Substitutions in a minibinder against a Bacillota ABM domain-containing protein

The target was an ABM domain-containing protein from Bacillota.

Target sequence: MIKIVAKNTIKIEEKETYIKLAKELIEKSRQEAGCISYSLFEDLNDESVLTFIEEWQDQKAIDLHNNSDHFKLLFPLLVNLSVGSFEVNLYKEV

Starting binder sequence: MSREEIREMLNRVVRRVRERMGIREPVEVQMFQTGNDFFLAIKTRKGVYLVVLKRSYEDPYRFTGTLTLPDGRQYDVDVNARRGEVIIRE

Folding the sequences together gives this model.
């Protein structure tokens, strides 16, 4: 199991649009066979900071996700509504 | 490949995309990695150009993937980091 934490600061005026697109990405990603979980969270101290927390079976599952039509269509739209870079970190359980 | 070599390769990809697509305005570039996949998001006034590269399991200096334009068109991307080559094909 591999956990991904992808933190992103959004343009606050675009928050509703961002969440709508993100929910579509989440729904489609949860249908992938290798997806254990996929959710979006708001930082309790900063409403403009939204973080994806994802769990994948293995690296192959992540590779398939990154090349999926829904990722390639929706991820650029989220990037366009963002301020600065995504901070993406991968973890395994110890 | 070292972190410096990877960063240099990714910067070369950005330059080649800008040349090929005629992007002359200043851009914001986001770069990150998830395992063997490398992402470049080039934010322009027309939208985001997204490059997704997968490192070859057989040759760690070779990368293949796609460039997705803001309008959804996709180009194939082939990178040979040993030779500093970035090829973008429709």
């Amino acid at each position: 199991m591999i956990k991904i934490v992808a933190k992103n600061t959004i343009k606050i005026e675009e928050k509703e649009t961002y969440i709508k697109l993100a929910k579509e990405l989440i729904e489609k990603s949860r249908q992938e066979a290798g997806c254990i979980s996929y959710s979006l969270f708001e930082d309790l101290n900063d409403e403009s900071v939204l973080t994806f927390i994802e769990e994948w079976q293995d690296q192959k599952a992540i590779d398939l996700h990154n090349n999926s039509d829904h990722f390639k269509l929706l991820f650029p739209l989220l990037v366009n509504l963002s301020v600065g870079s995504f901070e993406v970190n991968l973890y395994k359980e110890v | 490949m070292s972190r410096e070599e990877i960063r240099e390769m990714l910067n070369r990809v950005v330059r080649r995309v800008r040349e090929r697509m005629g992007i002359r305005e200043p851009v914001e570039v986001q770069m990150f990695q998830t395992g063997n996949d490398f992402f470049l998001a080039i934010k322009t006034r027309k939208g985001v150009y997204l490059v997704v590269l997968k490192r070859s399991y057989e040759d760690p200096y070779r990368f293949t993937g796609t460039l997705t334009l803001p309008d959804g068109r996709q180009y194939d991307v082939d990178v040979n980091a040993r030779r500093g080559e970035v090829i973008i094909r429709e």

All structures and binding effects described here were computed, and none was measured in an experiment.

The first design made the substitution F32M in the binder's first strand, where Phe32 had rested against the target's Phe75 and Val88. The variant was predicted to engage the target less strongly than the starting binder, which remained the running best. No reliable bound arrangement emerged, so the methionine's contacts were unknown. A flexible chain may have been a poor replacement for the rigid ring in this version of the interface.

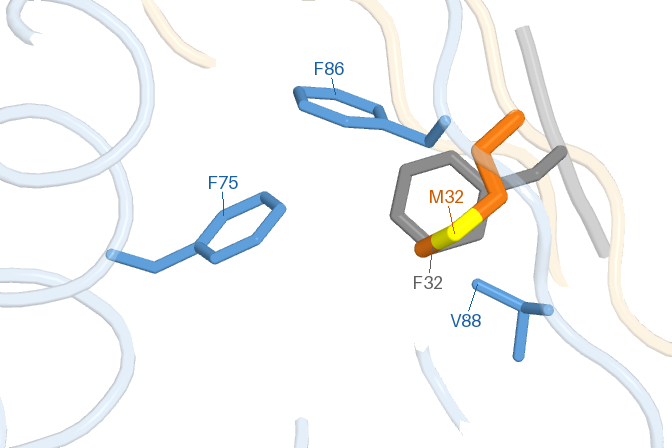
F32M with the target's Phe75, Phe86 and Val88, showing the old side chain in gray, the new one in orange and target residues in blue. These views use one predicted model apiece and draw its polar contacts as dashes; a bond that most other predictions lack is treated as absent in the text.

K43N changed the binder's second strand, where Lys43 had touched the target's Val79 and hydrogen bonded to the backbone of Val79 and Ser82. Predicted recognition of the target was poorer, and lysine stayed. The complex could not be modelled with confidence, but asparagine was plausibly too short to reach the same backbone atoms.

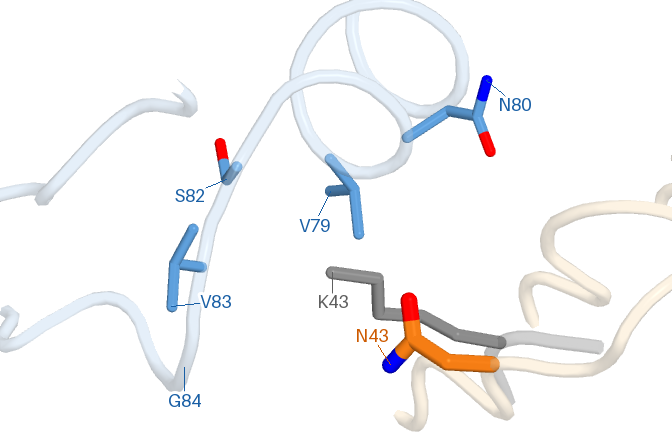
K43N with the target's Val79, Asn80, Ser82, Val83 and Gly84.

V48I enlarged a third-strand residue that had sat against the target's Pro76, Val79 and Asn80. Taken alone, this variant was expected to bind less tightly than the running best and was dropped. Its placement on the target was uncertain. One possibility was that valine already filled the available space, leaving little room for another carbon.

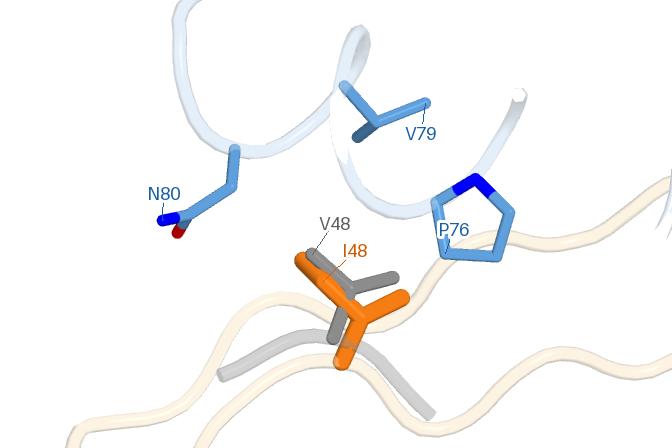
V48I with the target's Pro76, Val79 and Asn80.

T66E put an acid on the binder's fourth strand, where Thr66 had only grazed the target's Lys72. Carrying it, the binder was essentially unchanged in predicted binding, so threonine was retained. Glu66 did form a salt bridge with that lysine. Such pairs often gain little, because both charges give up favorable contact with water, and that may have applied here.

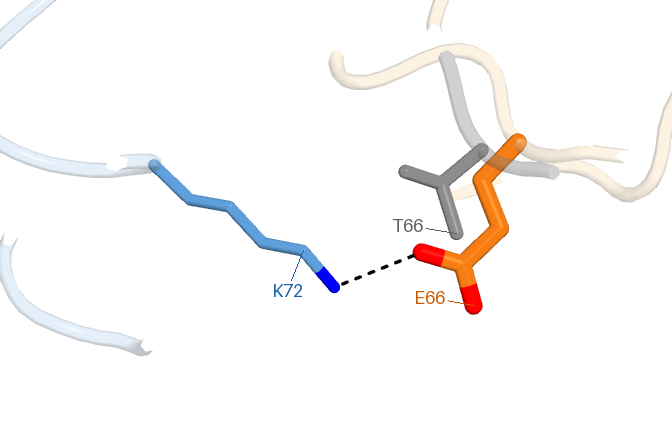
T66E beside the target's Lys72.

Y57W altered a binder loop in which Tyr57 had made no persistent contact with the target. The variant was modelled as engaging the target about as strongly as the running best did, and it was not adopted. Tryptophan found no lasting partner either, which probably explained why the larger ring made little difference.

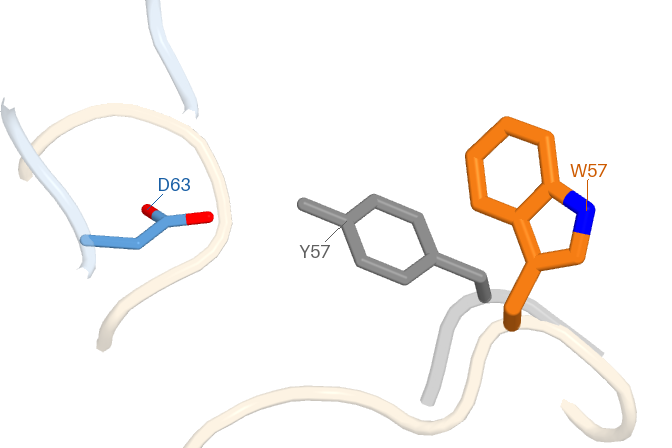
Y57W shown with the target's Asp63.

Q30H replaced a first-strand glutamine that had lain against Gly84 and Ser85 in a target loop and hydrogen bonded to the backbone of Gly84 and Phe86. Predicted recognition was intact, and the running best stood. His30 kept the packing and the Gly84 bond, and bonded to Ser85 in place of Phe86, apparently a fair exchange. The binder's Lys43 also came near the similarly charged Lys11 of the target.

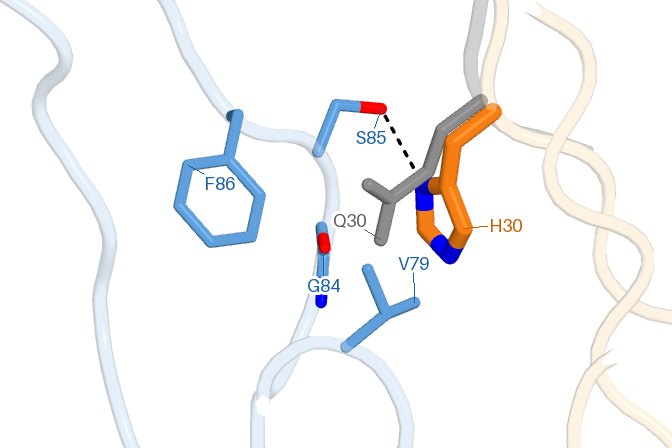
Q30H with the target's Val79, Gly84, Ser85 and Phe86.

T34V swapped a hydroxyl for a methyl in the first strand, where Thr34 had hydrogen bonded to the target's Asn66 and touched its Leu90. On its own, this substitution was predicted to tighten binding, and the design became the running best. Val34 gave up those contacts and settled against the target's Val88. Since threonine and valine are close in shape, the result suggested that a nonpolar surface suited this spot better than the hydrogen bond had.

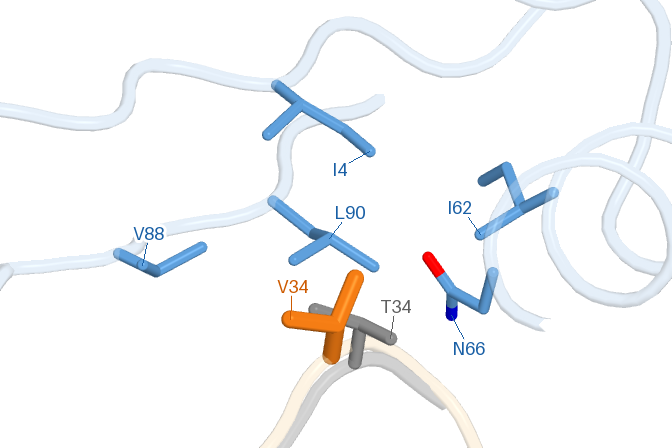
T34V with the target's Ile4, Ile62, Asn66, Val88 and Leu90.

The next design added F32M to the binder carrying Val34, in which Phe32 still met the target's Phe75 and Val88. Computed binding was impaired relative to the running best, and phenylalanine stayed. Met32 contacted the target's Phe75 and Phe86. Around it, the binder's Gln30 shifted its packing from the target's Ser85 to Phe86, binder Phe39 reached target Phe75, and binder Val48 lost target Val79. This rearranged packing seemingly failed to make up for the missing ring.

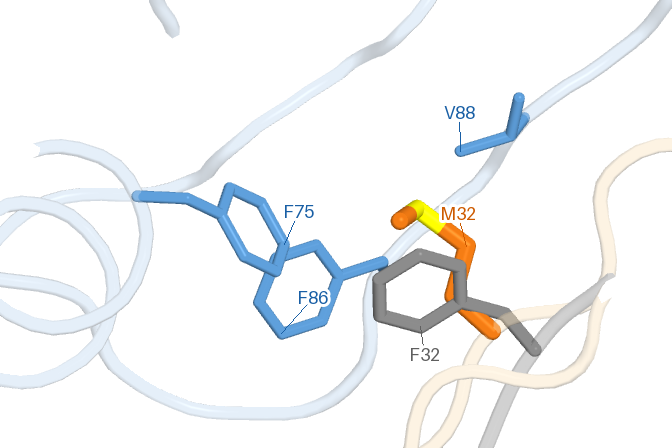
F32M shown with the target's Phe75, Phe86 and Val88.

F39L changed the second strand, where Phe39 had pressed against Asn66 and Phe71 on the helical part of the target. The variant was predicted to engage the target far more strongly than the running best did, and Leu39 was carried forward with Val34. Leucine kept only the Phe71 contact, but other binder residues gained partners on the target: Phe32 met Phe86, Asp37 met Asp63 and Ala41 met Val79, although Val34 lost Val88. A reasonable reading was that the bulky ring had hindered the fit, and that leucine let the surrounding sheet settle.

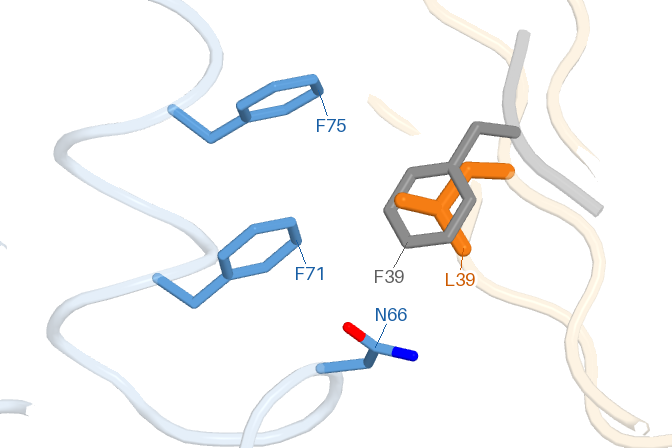
F39L with the target's Asn66, Phe71 and Phe75.

N36L placed a hydrophobic residue in a binder loop, where Asn36 had brushed the target's Gln59. Recognition was computed to be much the same, and the substitution was left out. Leu36 made only glancing contact with the target's Gln59 and Asp63, probably burying too little surface to matter.

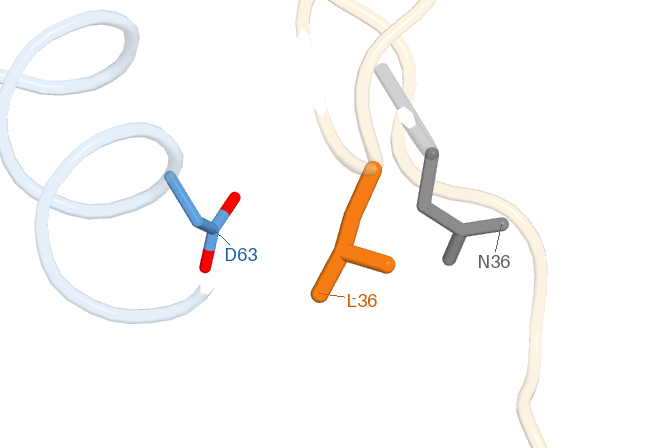
N36L beside the target's Asp63.

F32A removed the first-strand ring that by now touched the target's Phe75, Phe86 and Val88. Taken alone, the variant was expected to bind about as tightly as the running best, which kept Phe32. Ala32 still met Phe86 and Val88. The binder's Leu39 picked up the target's Phe75 and binder Gln30 gained target Phe86, while binder Ala41 lost target Val79. With Leu39 present, neighboring residues could apparently compensate for the ring.

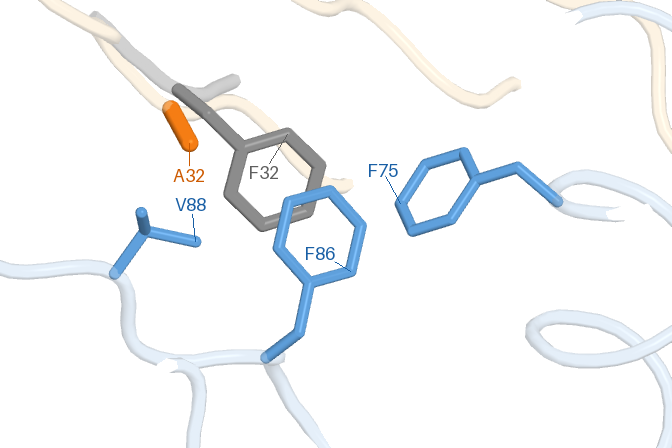
F32A with the target's Phe75, Phe86 and Val88.

L39R introduced a positive charge where the binder's Leu39 had leaned on the target's Phe71. Carrying it, the binder was severely impaired in predicted binding, and leucine stayed. There was no trustworthy model of the complex to inspect. The likely difficulty was fitting a long, charged side chain against an aromatic surface where it would be shielded from water.

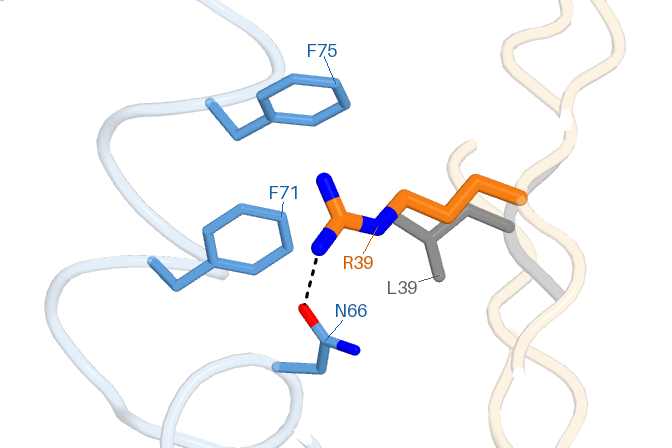
L39R with the target's Asn66, Phe71 and Phe75.

N36R returned to the binder's loop asparagine and its faint contact with the target's Gln59. The variant was predicted to engage the target about as strongly as the running best did and was not kept. Arg36 made fuller contact with Gln59, but neither it nor leucine had shifted the outcome, suggesting that this side chain contributed little.

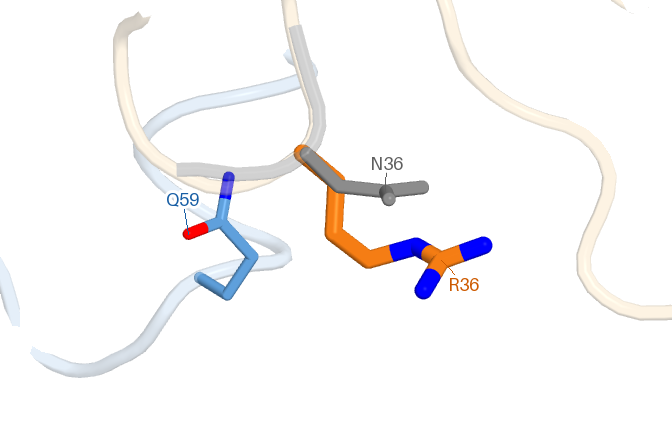
N36R beside the target's Gln59.

K54I replaced a third-strand lysine that had formed a salt bridge with the target's Asp63 in the starting binder but hardly reached it in the running best. Predicted recognition was better, and Ile54 joined Val34 and Leu39. Isoleucine packed against Asp63. The backbone of binder Asn36 gained a hydrogen bond to target Gln59, and binder Leu39 and Val52 met target Asn66 and Lys72, respectively. Meanwhile, the binder's Gln30 and Lys43 lost their respective bonds to the target backbone at Phe86 and Ser82. Closer packing along the target's helices may have outweighed those losses.

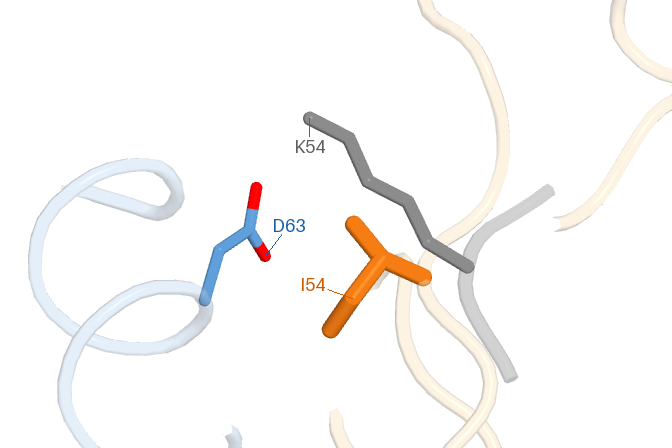
K54I beside the target's Asp63.

A41P put proline into the second strand, where Ala41 had touched the target's Val79. By itself, the substitution was expected to leave binding about as tight, and alanine was retained. Pro41 kept the Val79 contact, while the binder's Thr66 lost its hydrogen bond and packing with the target's Lys72. Proline often disrupts strands, and the contacts did not explain why it was tolerated here.

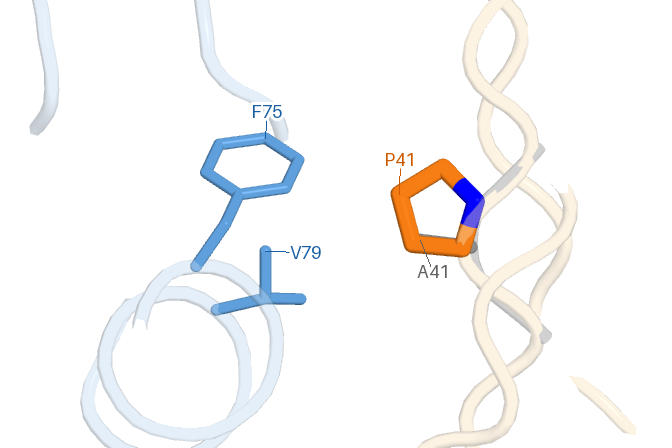
A41P with the target's Phe75 and Val79.

F32M was then made in the binder carrying Val34, Leu39 and Ile54, where Phe32 lay against the target's Phe75 and Phe86. Modelled binding was essentially unchanged, and the running best stood. Met32 touched the target's Phe75 and Val88, and binder Leu50 lost target Lys72. The same substitution had hurt in both designs containing Phe39. Together with the alanine result, this suggested that position 32 became less demanding once the rest of the interface fitted better.

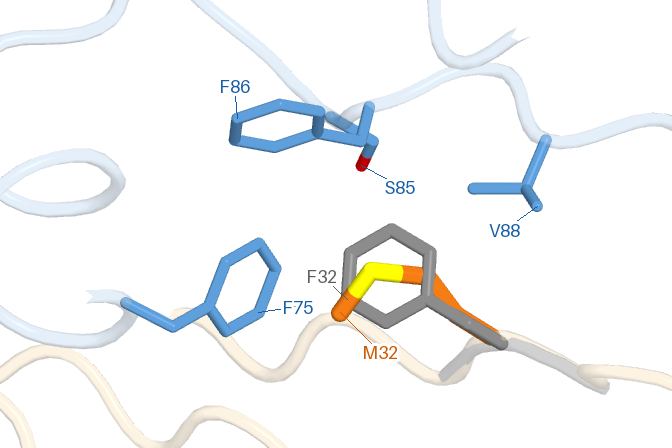
F32M with the target's Phe75, Ser85, Phe86 and Val88.

L39Y placed a hydroxyl-bearing ring in the second strand, where Leu39 had contacted the target's Asn66 and Phe71. Predicted recognition was far poorer, and the variant was discarded. Tyr39 kept both partners, hydrogen bonded to Asn66 and reached the target's Phe75. However, binder Val34 lost a backbone hydrogen bond to target Gln59, and binder Asp37 stopped packing against target Asp63. As with phenylalanine, a large ring seemed to make its own contacts at its neighbors' expense.

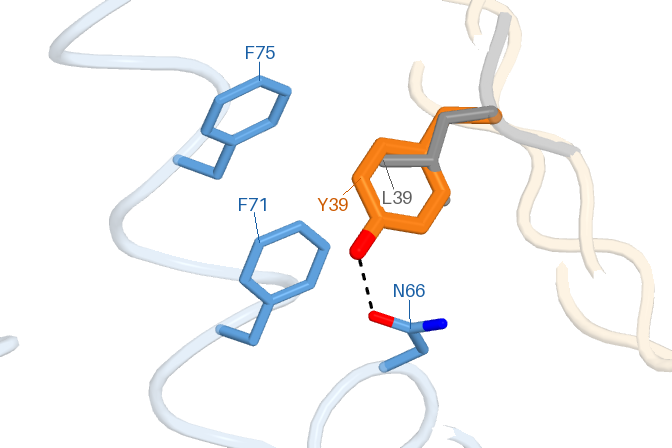
L39Y with the target's Asn66, Phe71 and Phe75.

L50F enlarged a third-strand leucine that had rested on the target's Lys72, Phe75 and Pro76. Taken alone, the variant was predicted to bind about as tightly as the running best, so leucine stayed. Phe50 preserved those contacts and added the target's Phe71. There appeared to be room for the ring, but little to gain from it.

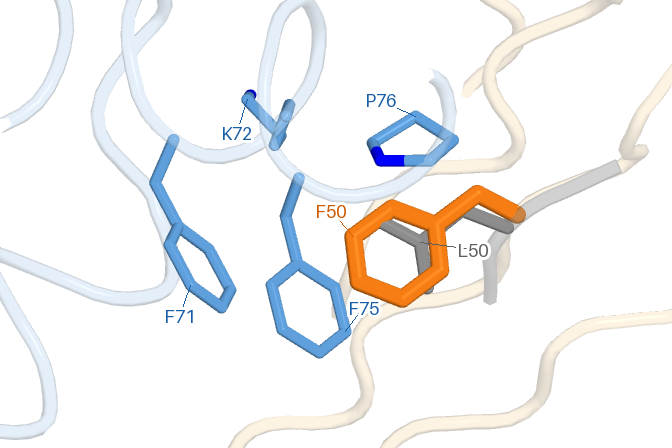
L50F with the target's Phe71, Lys72, Phe75 and Pro76.

The best design overall carried T34V, F39L and K54I. It was predicted to bind far better than the starting binder, and its interface was modelled with confidence.

Final binder sequence: MSREEIREMLNRVVRRVRERMGIREPVEVQMFQVGNDFLLAIKTRKGVYLVVLIRSYEDPYRFTGTLTLPDGRQYDVDVNARRGEVIIRE

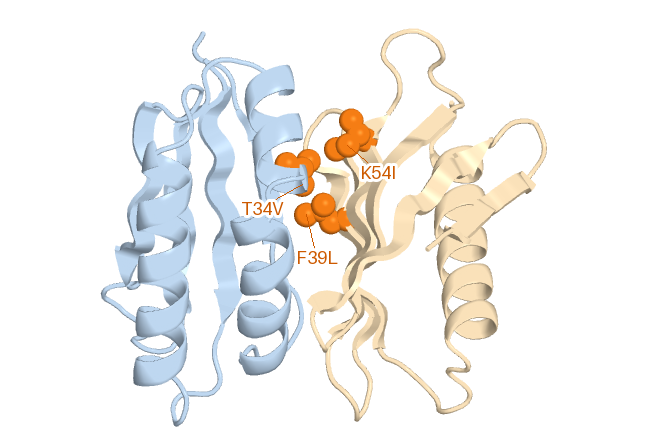
The whole final complex, with the target in pale blue, the binder in pale orange and the side chains that differ from the start as orange spheres.

For this target, the predictions favored a binder sheet presenting compact, nonpolar side chains. Binder position 39 mattered most, with leucine against the target's Asn66 and Phe71 faring far better than phenylalanine, tyrosine or arginine. Valine was preferred to threonine at binder position 34, near the target's Val88 and Leu90, and isoleucine to lysine at 54, even opposite the target's acidic Asp63. The binder's Phe32 and Leu50 covered the area around the target's Phe75, though position 50 also accepted phenylalanine, and position 32 accepted alanine or methionine in designs containing Leu39.

Around the target's Val79, the predictions favored valine over isoleucine at binder position 48 and lysine over asparagine at 43, both tested only in the starting binder. Either glutamine or histidine at binder position 30 could hydrogen bond to the backbone of the target's Gly84. The substitutions tried at binder positions 36, 41, 57 and 66 offered no predicted advantage. Above all, the predictions argued against an aromatic ring or a long, charged side chain at binder position 39, even where a ring made more contacts of its own.